A binding site built largely from beta strands poses a problem of mixed chemistry. Aromatic and aliphatic side chains lie beside charged ones and exposed backbone groups, so a binder must cover the nonpolar patches while replacing the water it strips from their polar neighbors. Here the target is a T9SS type A sorting domain-containing protein from Bacteroidota, possibly a single domain of it, and the binder is a nanobody. All structures and effects on binding described here come from computation, not experiment.

The target sequence is: MYLDKESCHIHFGLGARQIQLYNLQGKVIREWLVPQGCIFMDVSLKNLPTGIYLFRVTENQGVKGMRVVKI

The starting nanobody is: QVQLQESGGGLVQAGGSLRLSCAAAGRTFSINDIGWFRQAPGKEREFVGTMFFLSGNTYYADSVKGRFIISRDNAKNTVYLQMNSLKPEDTAVYYCAANVDDYRTGRSGYYWGQGTQVTVSS

This is the structural model for those sequences.
């Protein structure tokens, strides 16, 4: 996924609890709590360097990951 | 460290309107989203709605859709909750809460305000 803006719209199932953003070194660099009952969040990538990052979404049923490229 | 402060609570008659404010203050941070929650006596805290700052998108609980509107002041880290067509069931302490990114320290956090009382009389 490539981003040409500073906000990312993430969809997920009911029961999502947290979103974490990792750099390629495996360090959590940002995290957000998901308000109860939300099935999406817009998260800011503002002030992050150009590069490759990974989202991790923690849900009641498991964990989803997705690669993101900030340009 | 971020501080959130609610204001604008009070007493209003059923069918009336009230506007709450949530101001975020602190150093070297950005707001991802500010949301509203409420807690009535003897009940659990429930989600009311939230606004995502960069996109401007909003999301509301079903119980308030069409009656409550979240907006913000573009010049400040302040969010408003316009509450219309108020019912006695809307009586609660209203809290704001925010996801905040602190670029200086690399810390993210979720912060709560102290709450403001809204009372809707019959």
């Amino acid at each position: 996924m490539y981003l040409d803006k500073e906000s990312c719209h993430i969809h997920f199932g009911l029961g999502a609890r947290q979103i974490q953003l990792y750099n390629l070194q495996g360090k959590v660099i940002r995290e957000w709590l998901v308000p109860q009952g939300c099935i999406f969040m817009d998260v800011s990538l503002k002030n992050l360097p150009t590069g490759i990052y990974l989202f991790r979404v923690t849900e009641n049923q498991g964990v989803k990951g997705m690669r993101v490229v900030k340009i | 460290q971020v501080q959130l402060q609610e204001s604008g609570g009070g007493l209003v008659q059923a069918g009336g309107s009230l506007r709450l404010s949530c101001a975020a203050a602190g150093r070297t941070f950005s707001i991802n989203d500010i949301g509203w929650f409420r807690q009535a006596p003897g009940k659990e805290r429930e989600f009311v709605g939230t606004m995502f700052f960069l996109s401007g998108n909003t999301y509301y609980a079903d119980s308030v859709k069409g009656r409550f509107i979240i907006s913000r002041d573009n010049a400040k880290n302040t969010v408003y909750l316009q509450m219309n067509s108020l019912k006695p069931e809307d009586t609660a302490v209203y809290y704001c809460a925010a996801n905040v990114d602190d670029y200086r320290t690399g810390r993210s956090g979720y912060y709560w305000g102290q709450g403001t009382q809204v009372t809707v009389s019959s």

Residues are numbered sequentially along each chain, without an antibody numbering scheme, and mutations always belong to the binder.

In the starting model, N32 of the binder's CDR1 hydrogen-bonds to target W32 and to the backbone of target D42 and S44. In CDR2, F52 lies against target F40, M41 and D42, while S55 and N57 both hydrogen-bond to that aspartate. In CDR3, N99 and S108 hydrogen-bond to the backbone of target L33 and E31, respectively, and Y110 rests on L33. This nanobody is the initial working design, the one against which mutations are judged.

With S55N+Y103R, predicted binding is much weaker. Binder S55 had hydrogen-bonded to target D42, and Y103 in CDR3 had leaned on target N47. The variant has no reliable docked arrangement, so its new contacts are unknown. Asparagine may be too large for the serine's place, or the aromatic ring may be missed. Neither mutation is kept.

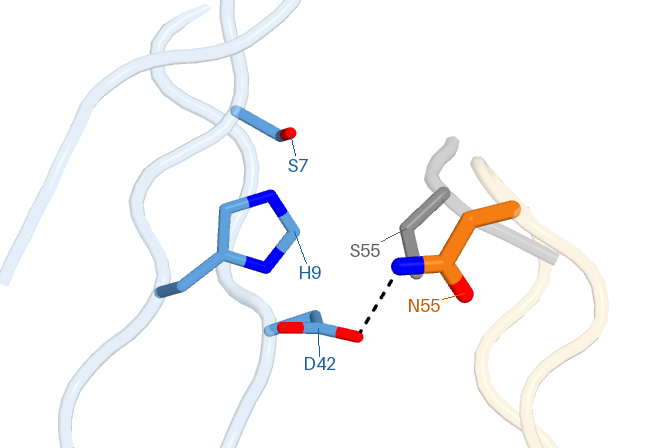
S55N near target S7, H9 and D42, with the old side chain in gray, the new one in orange and target residues in blue. These views use one predicted model apiece and draw its polar contacts as dashes; the text counts only contacts that most of the models share.

The design N57R+Y110F gives stronger predicted binding. Arginine at 57 replaces a hydrogen bond to target D42 with a salt bridge, and its long side chain also reaches target H9 and F40. Phenylalanine at 110 sheds a hydroxyl but stays on target L33, a natural partner for a nonpolar ring. Elsewhere, binder D101 gains a salt bridge with target R30 and binder S108 touches the same residue, while binder L54 loses target S44. Either mutation could be responsible, and both enter the working design.

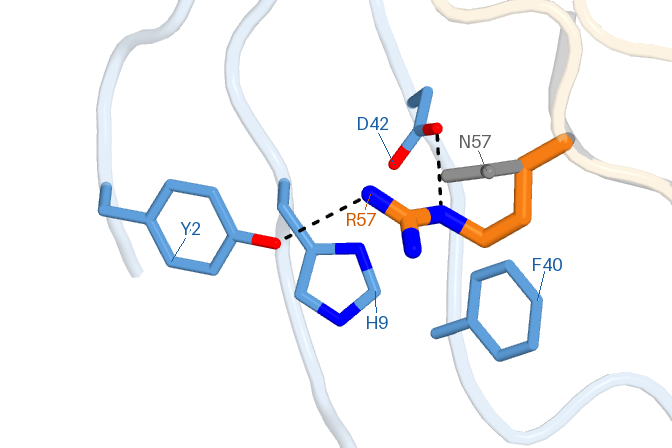
N57R with target Y2, H9, F40 and D42.

For Y59A+D101R, predicted binding is stronger. Y59 in CDR2 had hydrogen-bonded to the backbone of target G37 and covered G37, C38 and F40, whereas alanine touches only F40. In CDR3, R101 still lies against target R30, but the salt bridge gives way to two positive charges close together, and binder S108 loses its contact with R30. These contacts do not explain the gain. Arginines can stack despite their charge, and removing a tyrosine might relieve crowding, but both ideas are conjecture. The two mutations are carried forward.

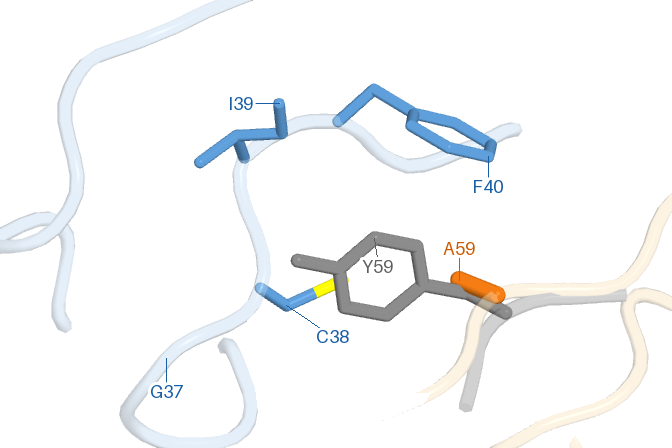
Y59A beside target G37, C38, I39 and F40.

Introducing S55R+F110M makes predicted binding much weaker. Arginine at 55 forms a salt bridge with target D4 but gives up the serine's close hydrogen bond to target D42. Methionine at 110 still meets target L33, yet nearby binder S108 loses its hydrogen bond to the backbone of target E31. A new ion pair may be poor payment for two well-placed hydrogen bonds, and the working design stands.

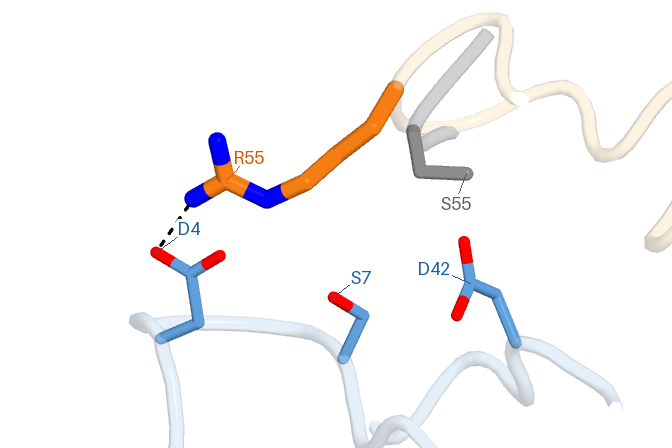
S55R with target D4, S7 and D42.

R101F+S108P leads to far weaker predicted binding. Phenylalanine stays against target R30 without the charge repulsion, and binder L54 regains target S44. Proline still touches target E31 but cannot make the hydrogen bond that S108 made to its backbone, having neither a hydroxyl nor an amide hydrogen. That loss, or a stiffened CDR3, is a plausible cause, although F101 may contribute. The pair is dropped.

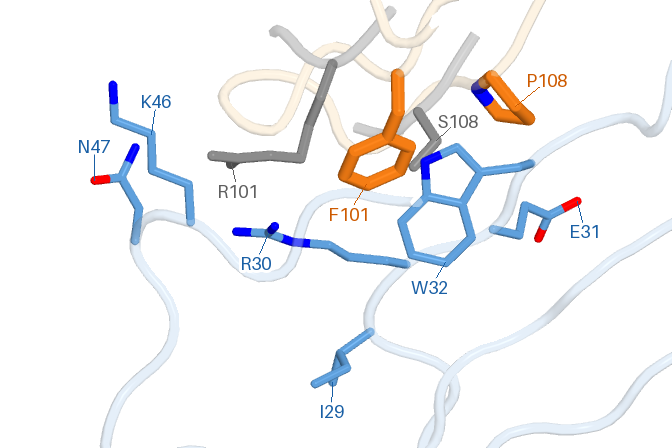
R101F+S108P among target I29, R30, E31, W32, K46 and N47.

Predicted binding for R101E+F110W is much weaker. Glutamate might be expected to complement target R30 better than arginine does, and tryptophan to cover more of target L33, but the model finds no dependable placement for the binder. The larger ring may not fit where phenylalanine did, though the two effects cannot be separated. Neither mutation is retained.

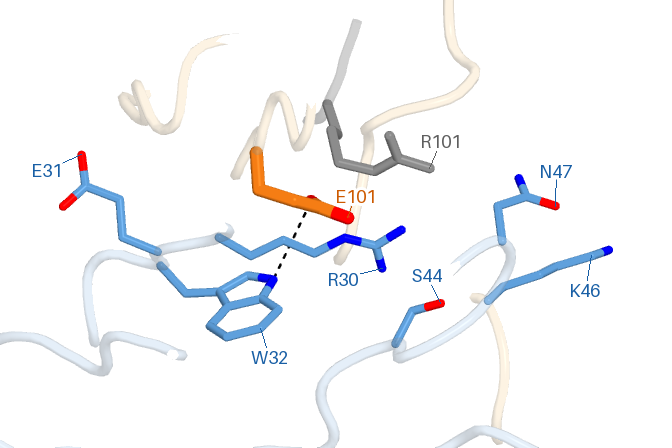
R101E near target R30, E31, W32, S44, K46 and N47.

With R57L+N99W, predicted binding becomes far weaker, and the complex is no longer modelled with confidence. In the working design, binder R57 hydrogen-bonds to target Y2 as well as pairing with D42, and leucine can do neither. Binder N99 tucks against target W32 while bonding to the backbone of target L33, a position that may leave little room for tryptophan. Both mutations are set aside.

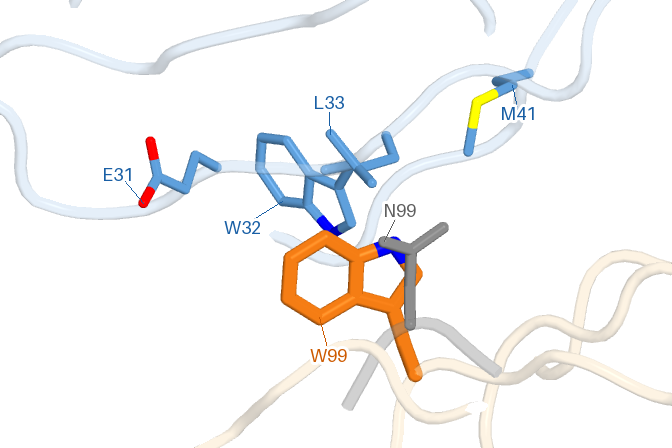
N99W, overlaid on the working design's pose, with target E31, W32, L33 and M41.

The combination F52H+N99W also has much weaker predicted binding and no trustworthy pose. Histidine puts a smaller, more polar ring where binder F52 covered target F40, M41 and D42, and tryptophan again replaces the amide that bonded to the backbone of target L33. Its presence in two such designs casts suspicion on N99W without clearing either partner. The working design is unchanged.

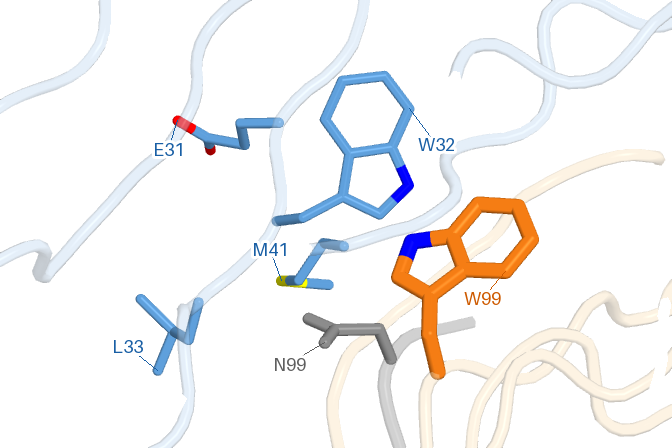
N99W, superimposed on the working design's pose, beside target E31, W32, L33 and M41.

For L54S+R101D, predicted binding is weaker, though less drastically. In CDR2, serine exchanges the leucine's packing against target E6 and S7 for a hydrogen bond to S7. Aspartate at 101 restores the salt bridge with target R30, while binder N32 loses its hydrogen bond to target W32. The new polar contacts may be worth less than those lost, since exposed groups are already well served by water. This pair is not adopted.

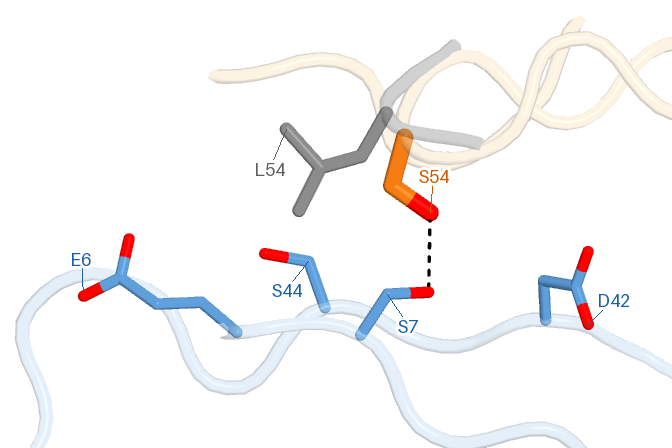
L54S with target E6, S7, D42 and S44.

R57L+R101Y yields much weaker predicted binding. Leucine only grazes target H9 and F40 and loses the arginine's bonds to target Y2 and D42, and binder S55 no longer packs against D42. Tyrosine at 101 remains on target R30. The visible damage centers on the target's aspartate, suggesting that it needs a polar neighbor at 57, although the tyrosine may share the blame. Both are discarded.

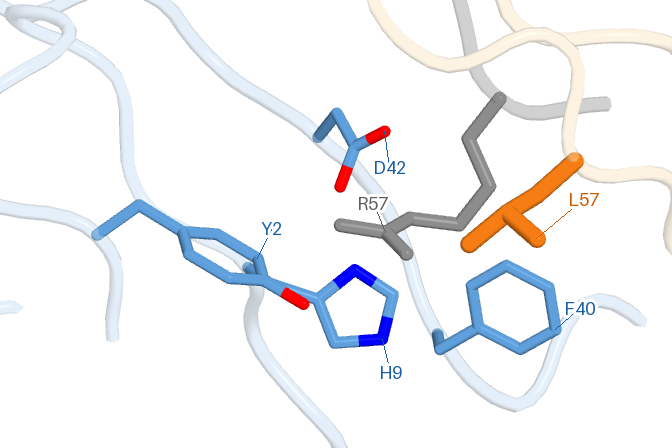
R57L facing target Y2, H9, F40 and D42.

The mutations G106D+F110L leave predicted binding far weaker. G106 in CDR3 only brushed target I29, and aspartate finds no consistent partner, while leucine at 110 keeps the contact with target L33. So small a change in contacts does not account for the result. The loop may need glycine's flexibility, or leucine may fill the space less well than a flat ring. The working design keeps G106 and F110.

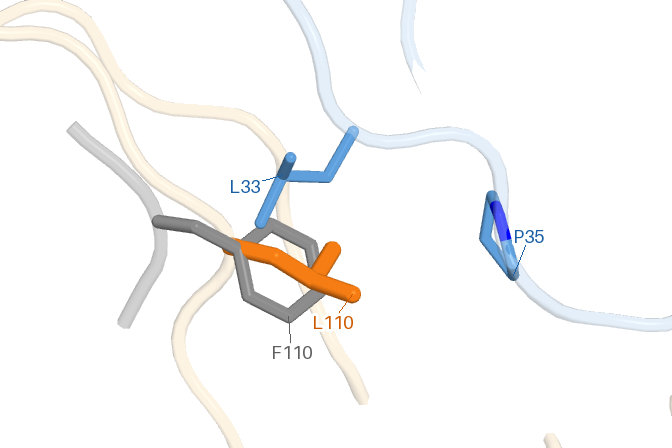
F110L next to target L33 and P35.

With F52N+S108H, predicted binding is much weaker, and the binder cannot be placed reliably. Asparagine offers little of the nonpolar surface that F52 laid over target F40 and M41. Histidine puts a ring where a small serine approached the backbone of target E31. Either could upset the fit, and neither is kept.

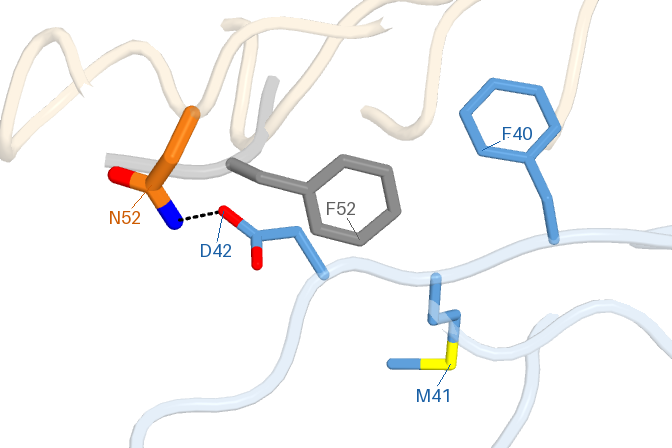
F52N with target F40, M41 and D42.

F52E+R57H likewise gives far weaker predicted binding, with no credible pose. Glutamate would bring a negative charge onto the nonpolar patch beside target D42, just as the arginine that paired with D42 becomes a shorter, mostly neutral histidine. Repulsion and lost packing are reasonable suspects, and the pair is rejected.

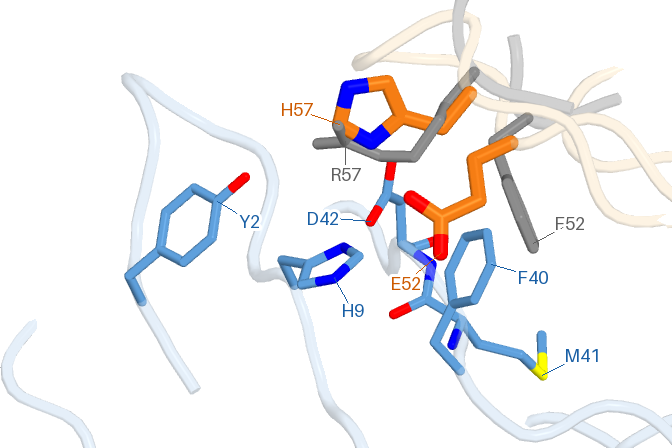
F52E+R57H, overlaid on the working design's pose, with target Y2, H9, F40, M41 and D42.

For S108F+F110P, predicted binding is much weaker, and the arrangement of the complex is uncertain. Phenylalanine replaces the small serine that bonded to the backbone of target E31, while proline removes the ring from target L33 and constrains the binder's own backbone. Together they probably disturb how CDR3 lies along this strand. The working design stays as it is.

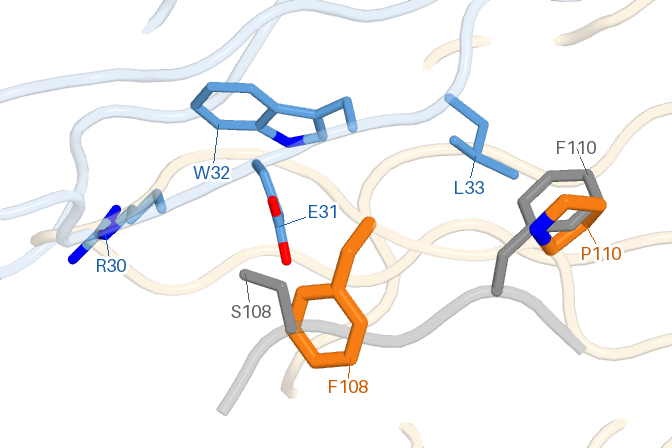
S108F+F110P, superimposed on the working design's pose, along target R30, E31, W32 and L33.

N32L+N99T makes predicted binding far weaker and leaves no convincing model of the complex. Leucine resembles asparagine in size, but its side chain cannot reproduce the hydrogen bonds from binder N32 to target W32 and the backbone of D42 and S44. Threonine at 99 is polar but shorter, and may not reach the backbone of target L33. Neither is carried forward.

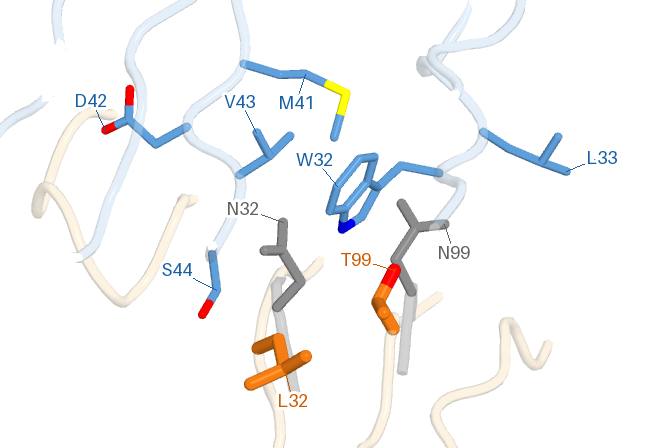
N32L+N99T, overlaid on the working design's pose, with target W32, L33, M41, D42, V43 and S44.

With D33N+R57N, predicted binding is about the same. Binder residue 33 in CDR1 only skims target M41 in either form. Asparagine at 57 gives up the salt bridge and the contacts with target Y2, H9 and F40, but hydrogen-bonds to target D42, and binder L54 regains target S44. Unless D33N hides a loss, a neutral hydrogen-bond donor serves here about as well as arginine, so the earlier gain from N57R+Y110F cannot simply be credited to a salt bridge. The working design is retained.

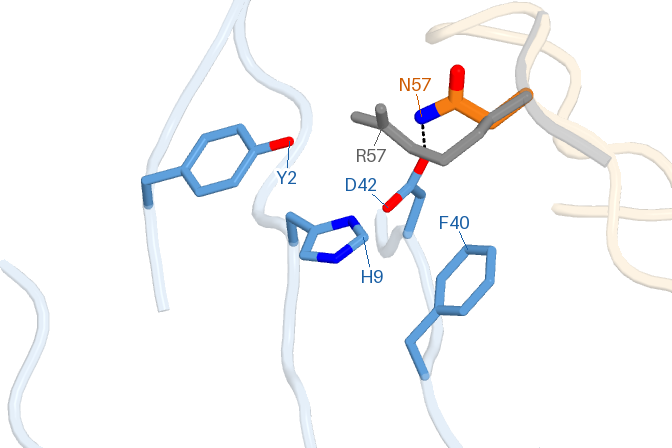
R57N beside target Y2, H9, F40 and D42.

The best design overall is therefore N57R+Y59A+D101R+Y110F. Its interface is modelled with confidence, and its predicted binding is much stronger than that of the starting nanobody.

Its sequence is: QVQLQESGGGLVQAGGSLRLSCAAAGRTFSINDIGWFRQAPGKEREFVGTMFFLSGRTAYADSVKGRFIISRDNAKNTVYLQMNSLKPEDTAVYYCAANVRDYRTGRSGFYWGQGTQVTVSS

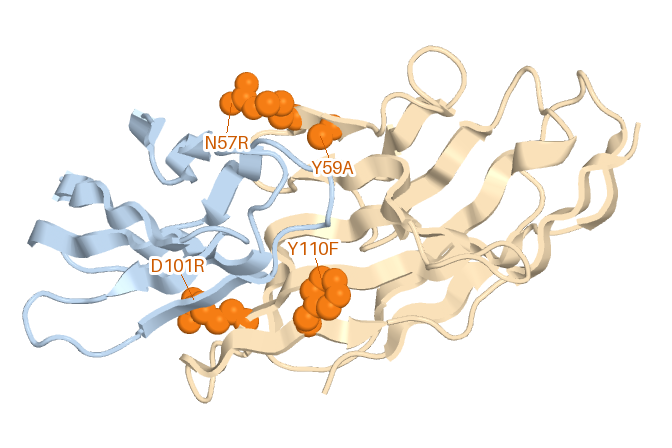
The whole final complex, with the target in pale blue, the binder in pale orange and side chains that differ from the start as orange spheres.

Because every mutation came with a partner, the preferences of single positions remain inferences. The predictions favor a binder that meets the target's backbone with compact polar side chains: asparagine at 32 and 99, on either side of the contact with target W32, and serine at 108 against target E31. They favor phenylalanine at 52 over target F40 and M41, phenylalanine at 110 on target L33, and leucine at 54 against target E6 and S7, with framework F37 and F47 resting on target P35. Target D42 appears best served by serine at 55 and a hydrogen-bond donor, arginine or asparagine, at 57. Alanine at 59 and arginine at 101 are favored as a pair, for reasons the contacts leave open.

The predictions argue against polar residues at 52, leucine at 57, larger side chains at 55, 99 or 108, nonaromatic residues or tryptophan at 110, and proline in this stretch of CDR3. Above all, they discourage giving up snug packing or an existing hydrogen bond for the sake of a new salt bridge.